# Minibinder mutations against bacterio-opsin activator

Target, bacterio-opsin activator: MSARSTGTSMQAARIALEIPAEHLHPMHQFVCESPAIDRETILERDASGETTTLLLHVAGDRQRYERTIDGVPEVAEWTTTAAQEGFYVYVRTELRTREQQYRQALDRDAVLVVPPVELRSDRTVRQTMVGHSDALSAAIDALPDTVDVEVLRTGTYDRASGAQVSERQREALAAAWDVGYYEVPREGDIEAVAGELDCASSTASDLLRRAERRVVAATLDERA

Starting binder: MTKEEAKALEKKAKEVSEEAVEAFYAGDDKKYREAMEELDQILIKLEAYRNNGLFAKIVLSAW

Predicted starting complex, target first:
């Protein structure tokens, strides 16, 4: 068996999908219908065992969420922990019949779906897909007509973050960090950053502005 | 299956989903589990009809 480059590159796409309610678990339908919860984000998911294990972050009312999840019969255990903003949820739940069917299917698609998966109260799901560009295009084209898709960001995969900055932009951020540009109060100015990068101050400023835009967009999970 | 049969299953999925949510809030665990199982069976058929493993993967990456 030989591996070869097909003339297509590996790509990553952050997408937003509007998903009909019948495809969403009642816990997420609760998130959509309750004014007390803004969104939930799946940070990790493991369905390789007898149960599905989830690590989530939730923006919203912790006690309301706890009362609701406690009533979900297929949940074997749950724990919440305060976060700087919102709270984390650790959940073990039974595998659904759909999950078992999918896991047992011989499925060798060329596209991965990777965390984080953000589930917003308007029934949009935001997640990252990774694969060859032609496989990603084919996969999006194959989505049901009832699913609206928006591509938020694209690029080569960067495992370090949802913020995909160029190597030069990364160098600029690192230089800015090292000189104290991001300290409050600021300990280094744009001239110090430019000195570190051995470039003009206008060049350093432009690099930082573009890099910061990418980081902010990823943090807000917005179009970049 | 036919396009009309798929539309009927889509309608049934919405109805069963509503039954599951109603049972969930009523605390009727038996009805909830029965509705969720019926829903899964319908969605499995629809996923096979659409030949769309990626959509299933996307949805199952959620809850």
């Amino acid at each position: 068996m030989s591996a070869r480059s097909t003339g297509t590159s590996m790509q990553a796409a952050r997408i937003a999908l509007e998903i009909p309610a019948e495809h969403l678990h009642p816990m997420h339908q609760f998130v959509c219908e309750s004014p007390a919860i803004d969104r939930e984000t799946i940070l990790e998911r493991d369905a390789s065992g007898e149960t599905t294990t989830l690590l989530l972050h939730v923006a919203g009312d912790r006690q309301r969420y706890e009362r609701t999840i406690d009533g979900v019969p297929e949940v074997a255990e749950w724990t919440t922990t305060a976060a700087q903003e919102g709270f984390y949820v650790y959940v073990r739940t039974e595998l659904r019949t759909r999950e078992q069917q999918y896991r047992q299917a011989l499925d060798r698609d060329a596209v991965l779906v990777v965390p984080p998966v953000e589930l917003r109260s308007d029934r949009t799901v935001r997640q990252t897909m990774v694969g060859h560009s032609d496989a990603l295009s084919a996969a999006i084209d194959a989505l049901p007509d009832t699913v609206d898709v928006e591509v938020l960001r694209t690029g080569t995969y960067d495992r370090a973050s949802g913020a995909q900055v160029s190597e030069r932009q990364r160098e600029a951020l690192a230089a800015a960090w090292d000189v104290g540009y991001y300290e409050v109060p600021r300990e280094g100015d744009i001239e110090a950053v430019a000195g570190e990068l051995d470039c003009a101050s206008s060049t350093a400023s432009d690099l930082l502005r573009r890099a910061e835009r990418r980081v902010v967009a990823a943090t807000l999970d917005e179009r970049a | 299956m036919t396009k009309e049969e798929a539309k009927a299953l889509e309608k049934k999925a919405k109805e069963v989903s509503e039954e599951a949510v109603e049972a969930f809030y009523a605390g009727d665990d038996k009805k909830y589990r029965e509705a969720m199982e019926e829903l899964d069976q319908i969605l499995i058929k629809l996923e096979a009809y659409r030949n769309n493993g990626l959509f299933a993967k996307i949805v199952l990456s959620a809850w």

All structures and effects on binding were computed, not measured.

## Trial 1: tyrosine in place of Ser17

Ser17, in the binder's first helix, lay against target Glu22. With tyrosine there, predicted binding stayed about level.

The ring reached target Ala21 as well, but this extra surface contact apparently added little. The starting design remained the template, the best design so far and the base for the next trial.

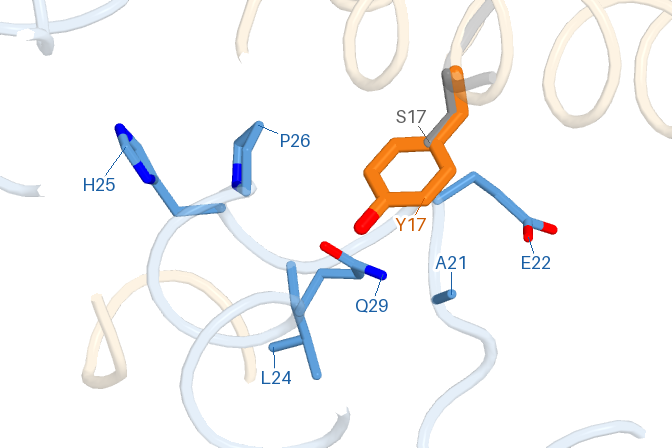
Tyrosine (orange) in place of Ser17 (gray), with target residues including Ala21, Glu22 and Gln29 in blue. These views use one predicted model apiece and draw its polar contacts as dashes; the text counts only contacts that most of the models share.

## Trial 2: histidine in place of Leu43

Binder Leu43, in helix 2, touched target Arg98. The histidine mutant was expected to bind much as the template did.

Histidine hydrogen-bonded to Arg98 and also met target His23. The new bond may only have repaid the cost of drawing a polar ring out of water. Leucine stayed.

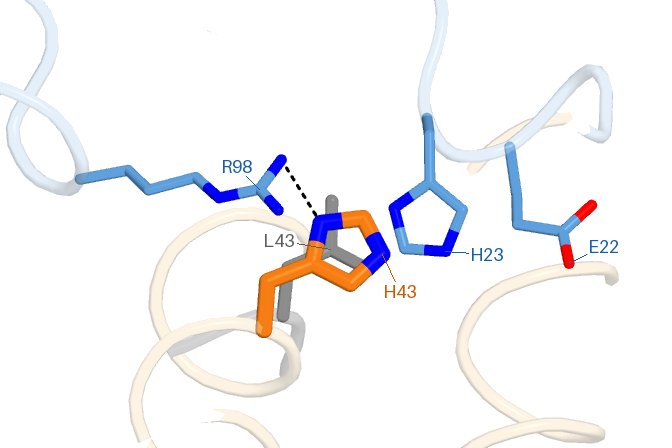
Histidine in place of Leu43, with target Glu22, His23 and Arg98.

## Trial 3: glutamine in place of Lys14, proline in place of Glu47, arginine in place of Phe55

Binder Lys14 touched target Glu22, Glu47 formed a salt bridge with target Arg98, and Phe55 in helix 3 sat among target His23, Leu143, Pro144 and Val147. In this model, the mutations appeared to leave the binder far worse at binding.

No reliable bound structure emerged, and the set was dropped. Proline could have disrupted helix 2, and arginine brought charge to a largely nonpolar patch, but neither effect was isolated.

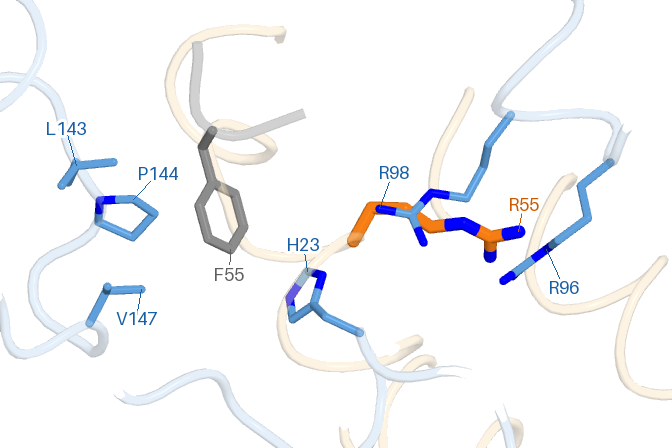
Arginine in place of Phe55, overlaid on the earlier pose, with target His23, Leu143, Pro144 and Val147.

## Trial 4: tyrosine in place of Ser17, isoleucine in place of Val21, aspartate in place of Glu47

In binder helix 1, Ser17 met target Glu22 and Val21 only grazed target Gln29; in helix 2, Glu47 paired with target Arg98. With these mutations, predicted binding went up.

Tyr17 contacted target Ala21, Glu22 and Gln29, Ile21 rested on target Pro26 and Gln29, and Asp47 kept the salt bridge. Fuller packing along helix 1 may have helped, although Tyr17 alone had made little difference. All three entered the template.

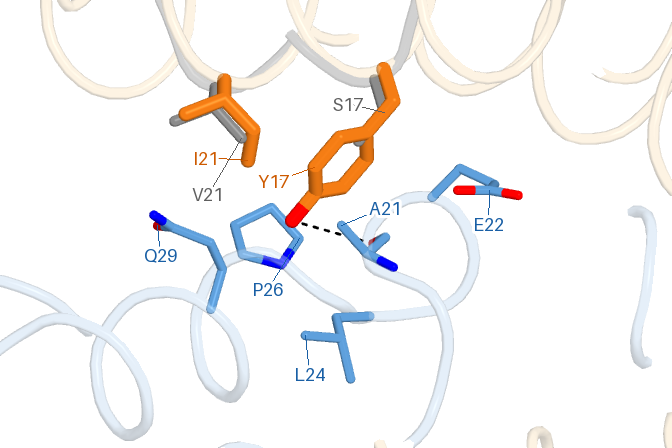
Tyrosine in place of Ser17 and isoleucine in place of Val21, with target Ala21, Glu22, Pro26 and Gln29.

## Trial 5: valine in place of Ile58

Binder Ile58, in helix 3, leaned on target Leu17 and Gln127. The valine mutant was predicted to bind about as avidly as the template.

Valine retained both contacts and its backbone hydrogen-bonded to Gln127, so isoleucine's extra carbon seemed dispensable. The template was unchanged.

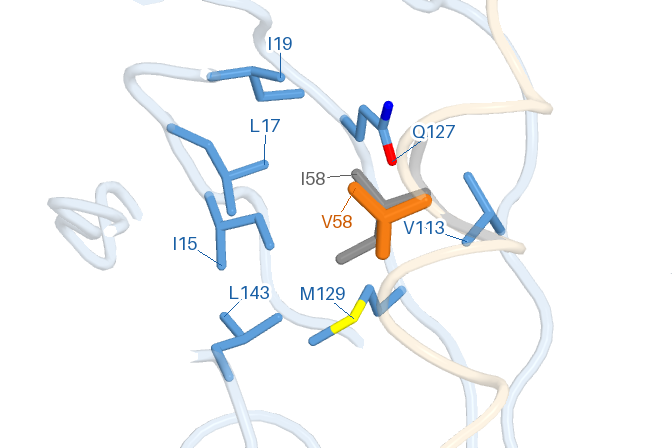
Valine in place of Ile58, with target residues including Leu17 and Gln127.

## Trial 6: tryptophan in place of Tyr32, methionine in place of Leu43

In binder helix 2, Tyr32 lay against target Pro26, Pro73 and Glu74, hydrogen-bonding to the last, while Leu43 touched target His23 and Arg98. As modelled, the pair left the binder much poorer at binding.

Trp32 retained only Pro26, whereas Met43 added target Glu22. Binder Arg33 also lost its bond to the target Pro73 backbone. A poor fit of the bulkier ring was a plausible cause, though not isolated. Neither mutation was kept.

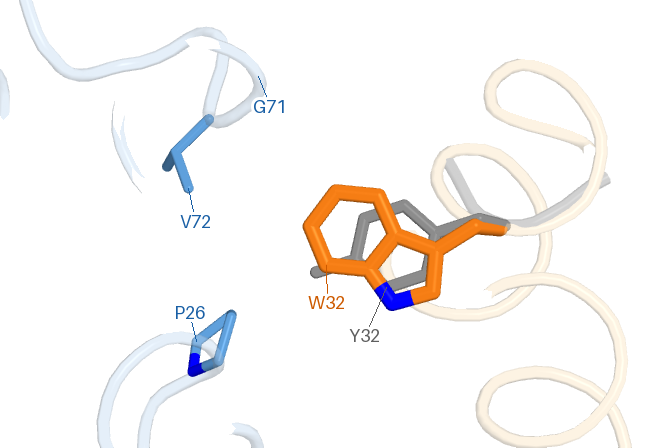
Tryptophan in place of Tyr32, the old binder overlaid on the new pose, with target Pro26, Gly71 and Val72.

## Trial 7: tyrosine in place of Arg33, glutamate in place of Asp40, glutamine in place of Ile44

Along binder helix 2, Arg33 and Asp40 formed salt bridges with target Glu94 and Arg96, respectively. Asp40 also bonded to the backbone of target Thr97 and Arg98, and Ile44 touched those residues and Gln101. With the mutations, computed binding went down.

Tyr33 hydrogen-bonded to target Pro73, Glu74 and Glu94, and Gln44 to target Gln101, but both salt bridges and the bond to Thr97 disappeared. The new bonds probably could not replace that charged network. The set was discarded.

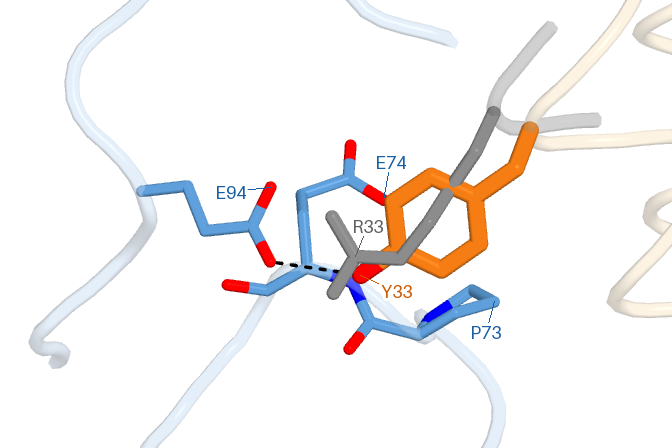
Tyrosine in place of Arg33, with target Pro73, Glu74 and Glu94.

## Trial 8: leucine in place of Ala62

Ala62, in the binder's terminal loop, touched target His28 and bonded through its backbone to target Arg45. The leucine mutant was expected to bind more avidly than the template.

Leucine preserved the backbone bond and reached target Val125, probably burying nonpolar surface beyond alanine's reach. It joined the template.

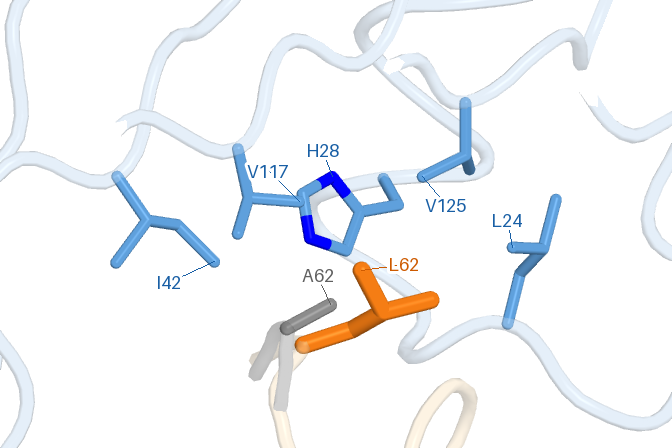
Leucine in place of Ala62, with target His28, Ile42, Val117 and Val125.

## Trial 9: asparagine in place of Lys57, leucine in place of Trp63

Binder Lys57, in helix 3, formed salt bridges with target Asp107 and Asp109. The terminal Trp63 filled a target pocket including Met27, Leu54, Ile69, Val75 and Val91, and hydrogen-bonded to target Glu40. In this model, the pair appeared to make the binder worse at binding.

Asn57 lost the salt bridges, and Leu63 touched only target His25, Leu54 and Thr93. Lost charge pairing, an underfilled pocket or both could have been responsible. Neither mutation was retained.

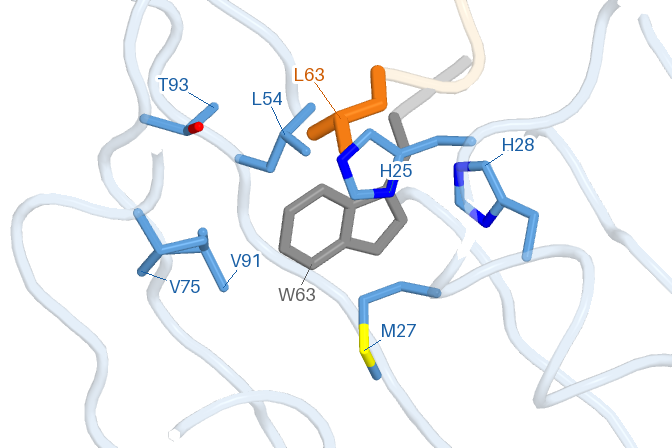
Leucine in place of Trp63, with target His25, Met27, Leu54, Val91 and Thr93.

## Trial 10: histidine in place of Ala13, isoleucine in place of Met36, phenylalanine in place of Trp63

Binder Ala13 in helix 1 brushed target Glu22, Met36 in helix 2 touched target Pro26, and Trp63 occupied its pocket. With these mutations, predicted binding fell.

His13 engaged target Glu22 and His23, and Ile36 added target Arg96. Phe63 still met target Met27, Ile69, Val75 and Val91, but covered less of the pocket and could not bond to target Glu40. This again suggested, without isolating it, a preference for tryptophan. The template stood.

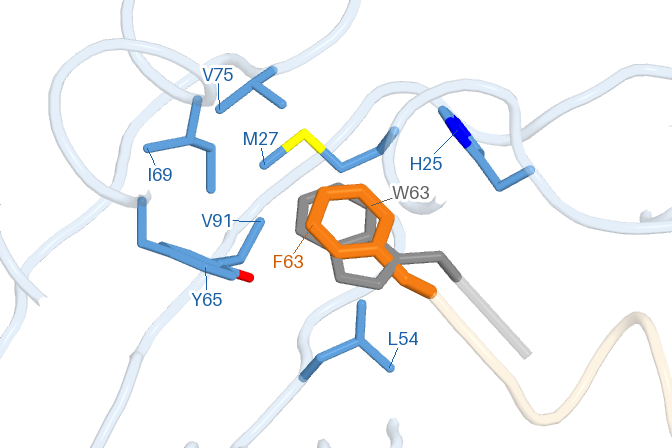
Phenylalanine in place of Trp63, with target Met27, Ile69, Val75 and Val91.

## Trial 11: glutamine in place of Asp40, lysine in place of Phe55, glycine in place of Leu60

Binder Asp40 paired with target Arg96. In helix 3, Phe55 contacted target His23, Pro144 and Val147, and Leu60 lay against target Arg98, Glu99 and Tyr102. The mutant was predicted to bind far less avidly than the template.

Its position on the target was uncertain, so contacts offered no explanation. Removing an acid, charging a nonpolar site and putting glycine in a helix could each have hurt. All were dropped.

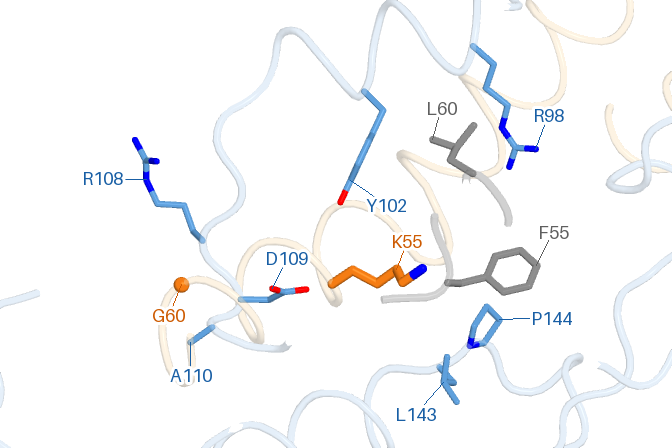
Lysine in place of Phe55 and glycine in place of Leu60, overlaid on the earlier pose, with target Arg98, Tyr102, Leu143 and Pro144.

## Trial 12: leucine in place of Phe55

Binder Phe55, resting on target His23, Pro144 and Val147, was now mutated alone. In the model, leucine appeared to leave the binder worse at binding.

Only the Val147 contact survived, suggesting that this site needed a broad ring as well as hydrophobicity. Phenylalanine stayed.

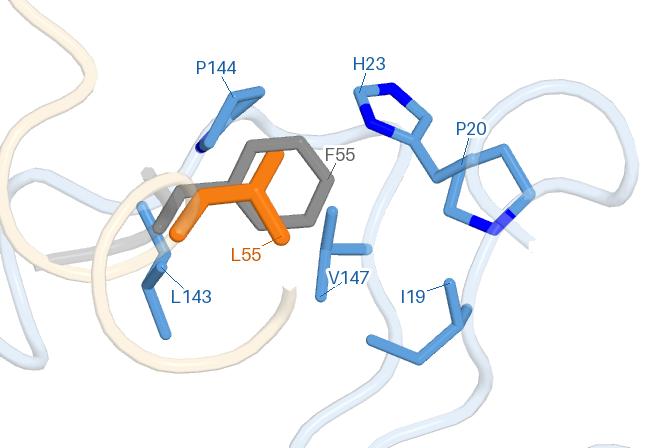
Leucine in place of Phe55, with target His23, Pro144 and Val147.

## Trial 13: tyrosine in place of Leu60

Binder Leu60 touched target Arg98, Glu99 and Tyr102, and its backbone bonded to target Arg45. With tyrosine, computed binding hardly moved.

The ring gave up Arg98 but preserved the rest, so the site seemed to tolerate another large side chain. The template kept leucine.

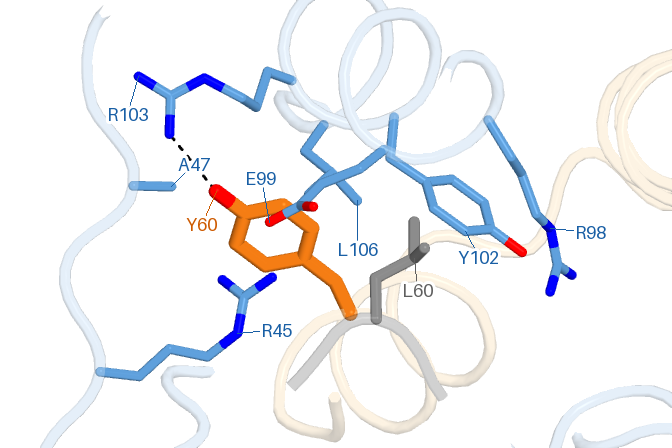
Tyrosine in place of Leu60, with target Arg45, Arg98, Glu99 and Tyr102.

## Trial 14: histidine in place of Leu43, glycine in place of Asn51

Binder Leu43 touched target Arg98, while Asn51, in the loop before helix 3, made no lasting target contact. The double mutant was expected to bind more avidly than the template.

His43 hydrogen-bonded to Arg98 and touched target Glu22 and His23. Gly51 stayed clear of the target, but binder Asn52 and Phe55 gained contacts with target Tyr102 and Pro20, respectively. Histidine alone had been neutral in the starting design, so glycine may have eased the loop, or histidine may have suited the newer template. Both were carried forward.

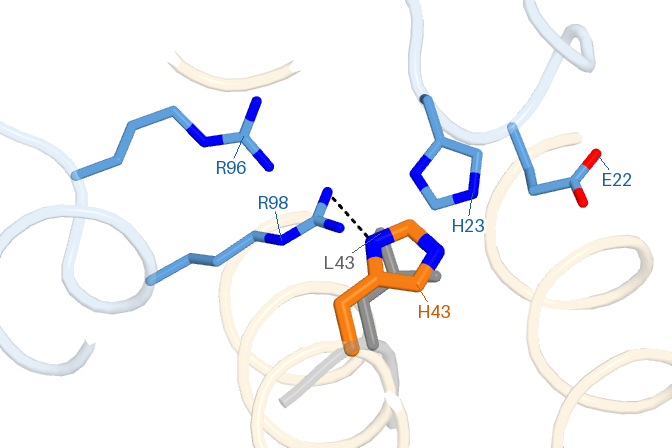
Histidine in place of Leu43, with target Glu22, His23, Arg96 and Arg98.

## Trial 15: leucine in place of Ala35, asparagine in place of Leu39

In binder helix 2, Ala35 had no persistent target contact and Leu39 skimmed target Glu22. As modelled, the pair left the binder about as good at binding as before.

Neither new side chain engaged the target further, which probably explained the tolerance, although binder Arg33 and Asp40 lost bonds to the target backbone. The pair was not adopted.

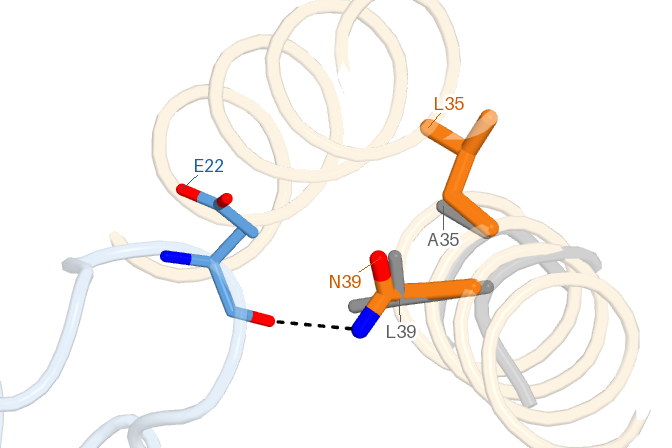
Asparagine in place of Leu39 and leucine in place of Ala35, with target Glu22.

## Trial 16: leucine in place of Gly53

Binder Gly53, in the loop before helix 3, lightly brushed target Tyr102 and Asp109. With leucine, predicted binding held roughly steady.

Leucine settled against Tyr102 while binder Asn52 lost its contact there, perhaps an even trade. Glycine remained.

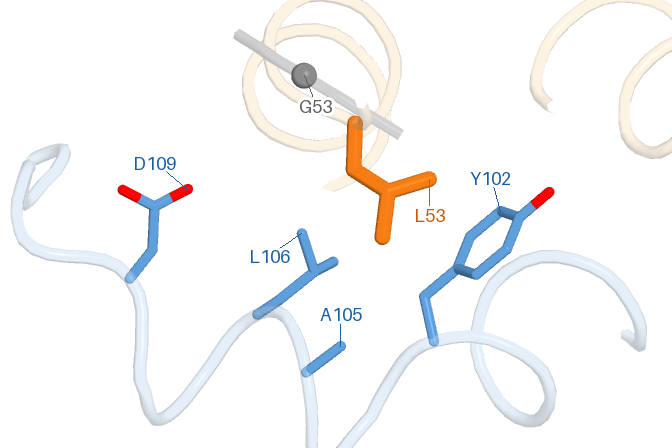
Leucine in place of Gly53, with target Tyr102, Ala105, Leu106 and Asp109.

## Trial 17: serine in place of Ala13

Binder Ala13 scarcely reached target Glu22. The serine mutant was predicted to bind much like the template.

Serine was equally peripheral, its hydroxyl apparently finding no target partner, and it was not kept.

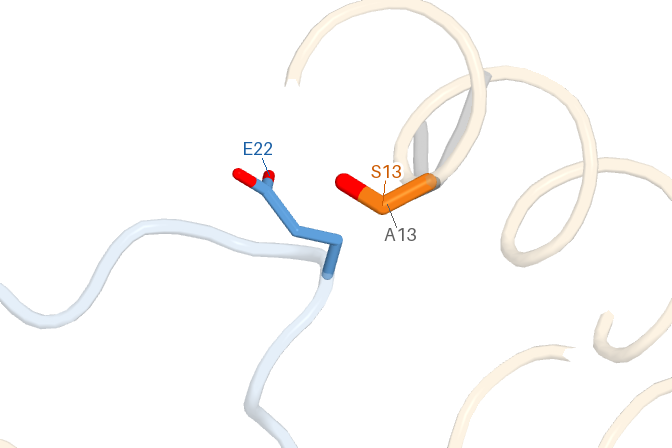
Serine in place of Ala13, with target Glu22.

## Trial 18: arginine in place of Lys14, asparagine in place of Tyr32, tyrosine in place of Leu54

Binder Lys14 touched target Glu22, Tyr32 engaged target Pro26, Pro73 and Glu74, and binder Leu54 in helix 3 nestled among target Met129, Ala139, Ile140 and Leu143. In this model, the mutations appeared to leave the binder far worse at binding.

Arg14 kept its contact, and Tyr54 spread further and hydrogen-bonded to target Gln127. Asn32 only grazed the prolines and lost Glu74, and binder Arg33 again lost its bond to target Pro73. The parallel with trial 6 pointed to Tyr32, though a polar hydroxyl at position 54 could also have been costly. None was kept.

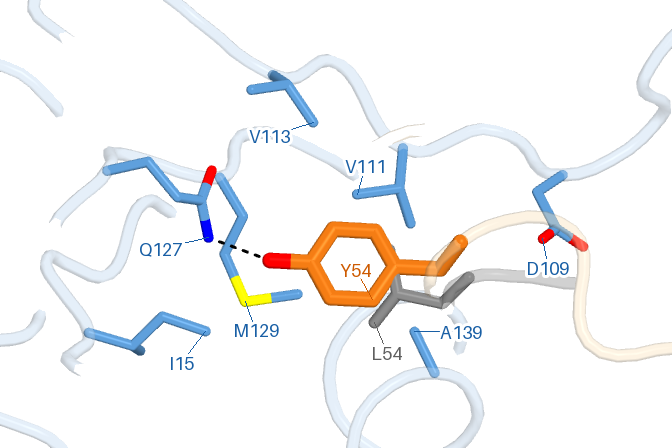
Tyrosine in place of binder Leu54, with target Val111, Val113, Gln127, Met129 and Ala139.

## The final design

The best design overall came from trial 14: MTKEEAKALEKKAKEVYEEAIEAFYAGDDKKYREAMEELDQIHIKLDAYRGNGLFAKIVLSLW

It carried tyrosine in place of Ser17, isoleucine in place of Val21, histidine in place of Leu43, aspartate in place of Glu47, glycine in place of Asn51 and leucine in place of Ala62. It was predicted to bind far better than the starting design, with a confidently modelled interface.

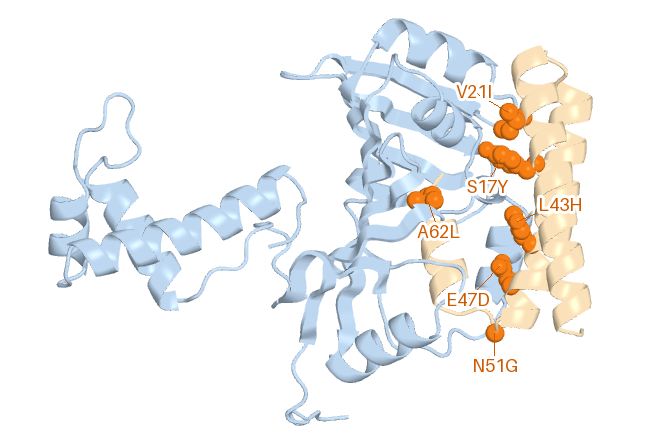
The final complex, with the target pale blue, the binder pale orange and side chains differing from the start as orange spheres.

## What the target wanted from a binder

The predictions favored large hydrophobic side chains near the binder's C terminus: tryptophan at 63 to fill its pocket, phenylalanine at 55 against target His23, Pro144 and Val147, and leucine at 62, the only mutation that improved predicted binding by itself. Grouped mutations suggested keeping tyrosine at 32 for target Pro73 and Glu74, along with complementary charges: binder Arg33 and Lys57 facing target acids, and acids at 40 and 47 facing target arginines. Tyr17 and Ile21 were favored together with Asp47, and His43 together with Gly51.

Binder positions 13, 35, 39, 53, 58 and 60 each tolerated a substitution without predicted gain. The predictions disfavored a smaller side chain at 55, as well as combinations that shrank Trp63, replaced Tyr32, put charge at 55, removed salt-bridging side chains or placed proline or glycine in a helix at the interface.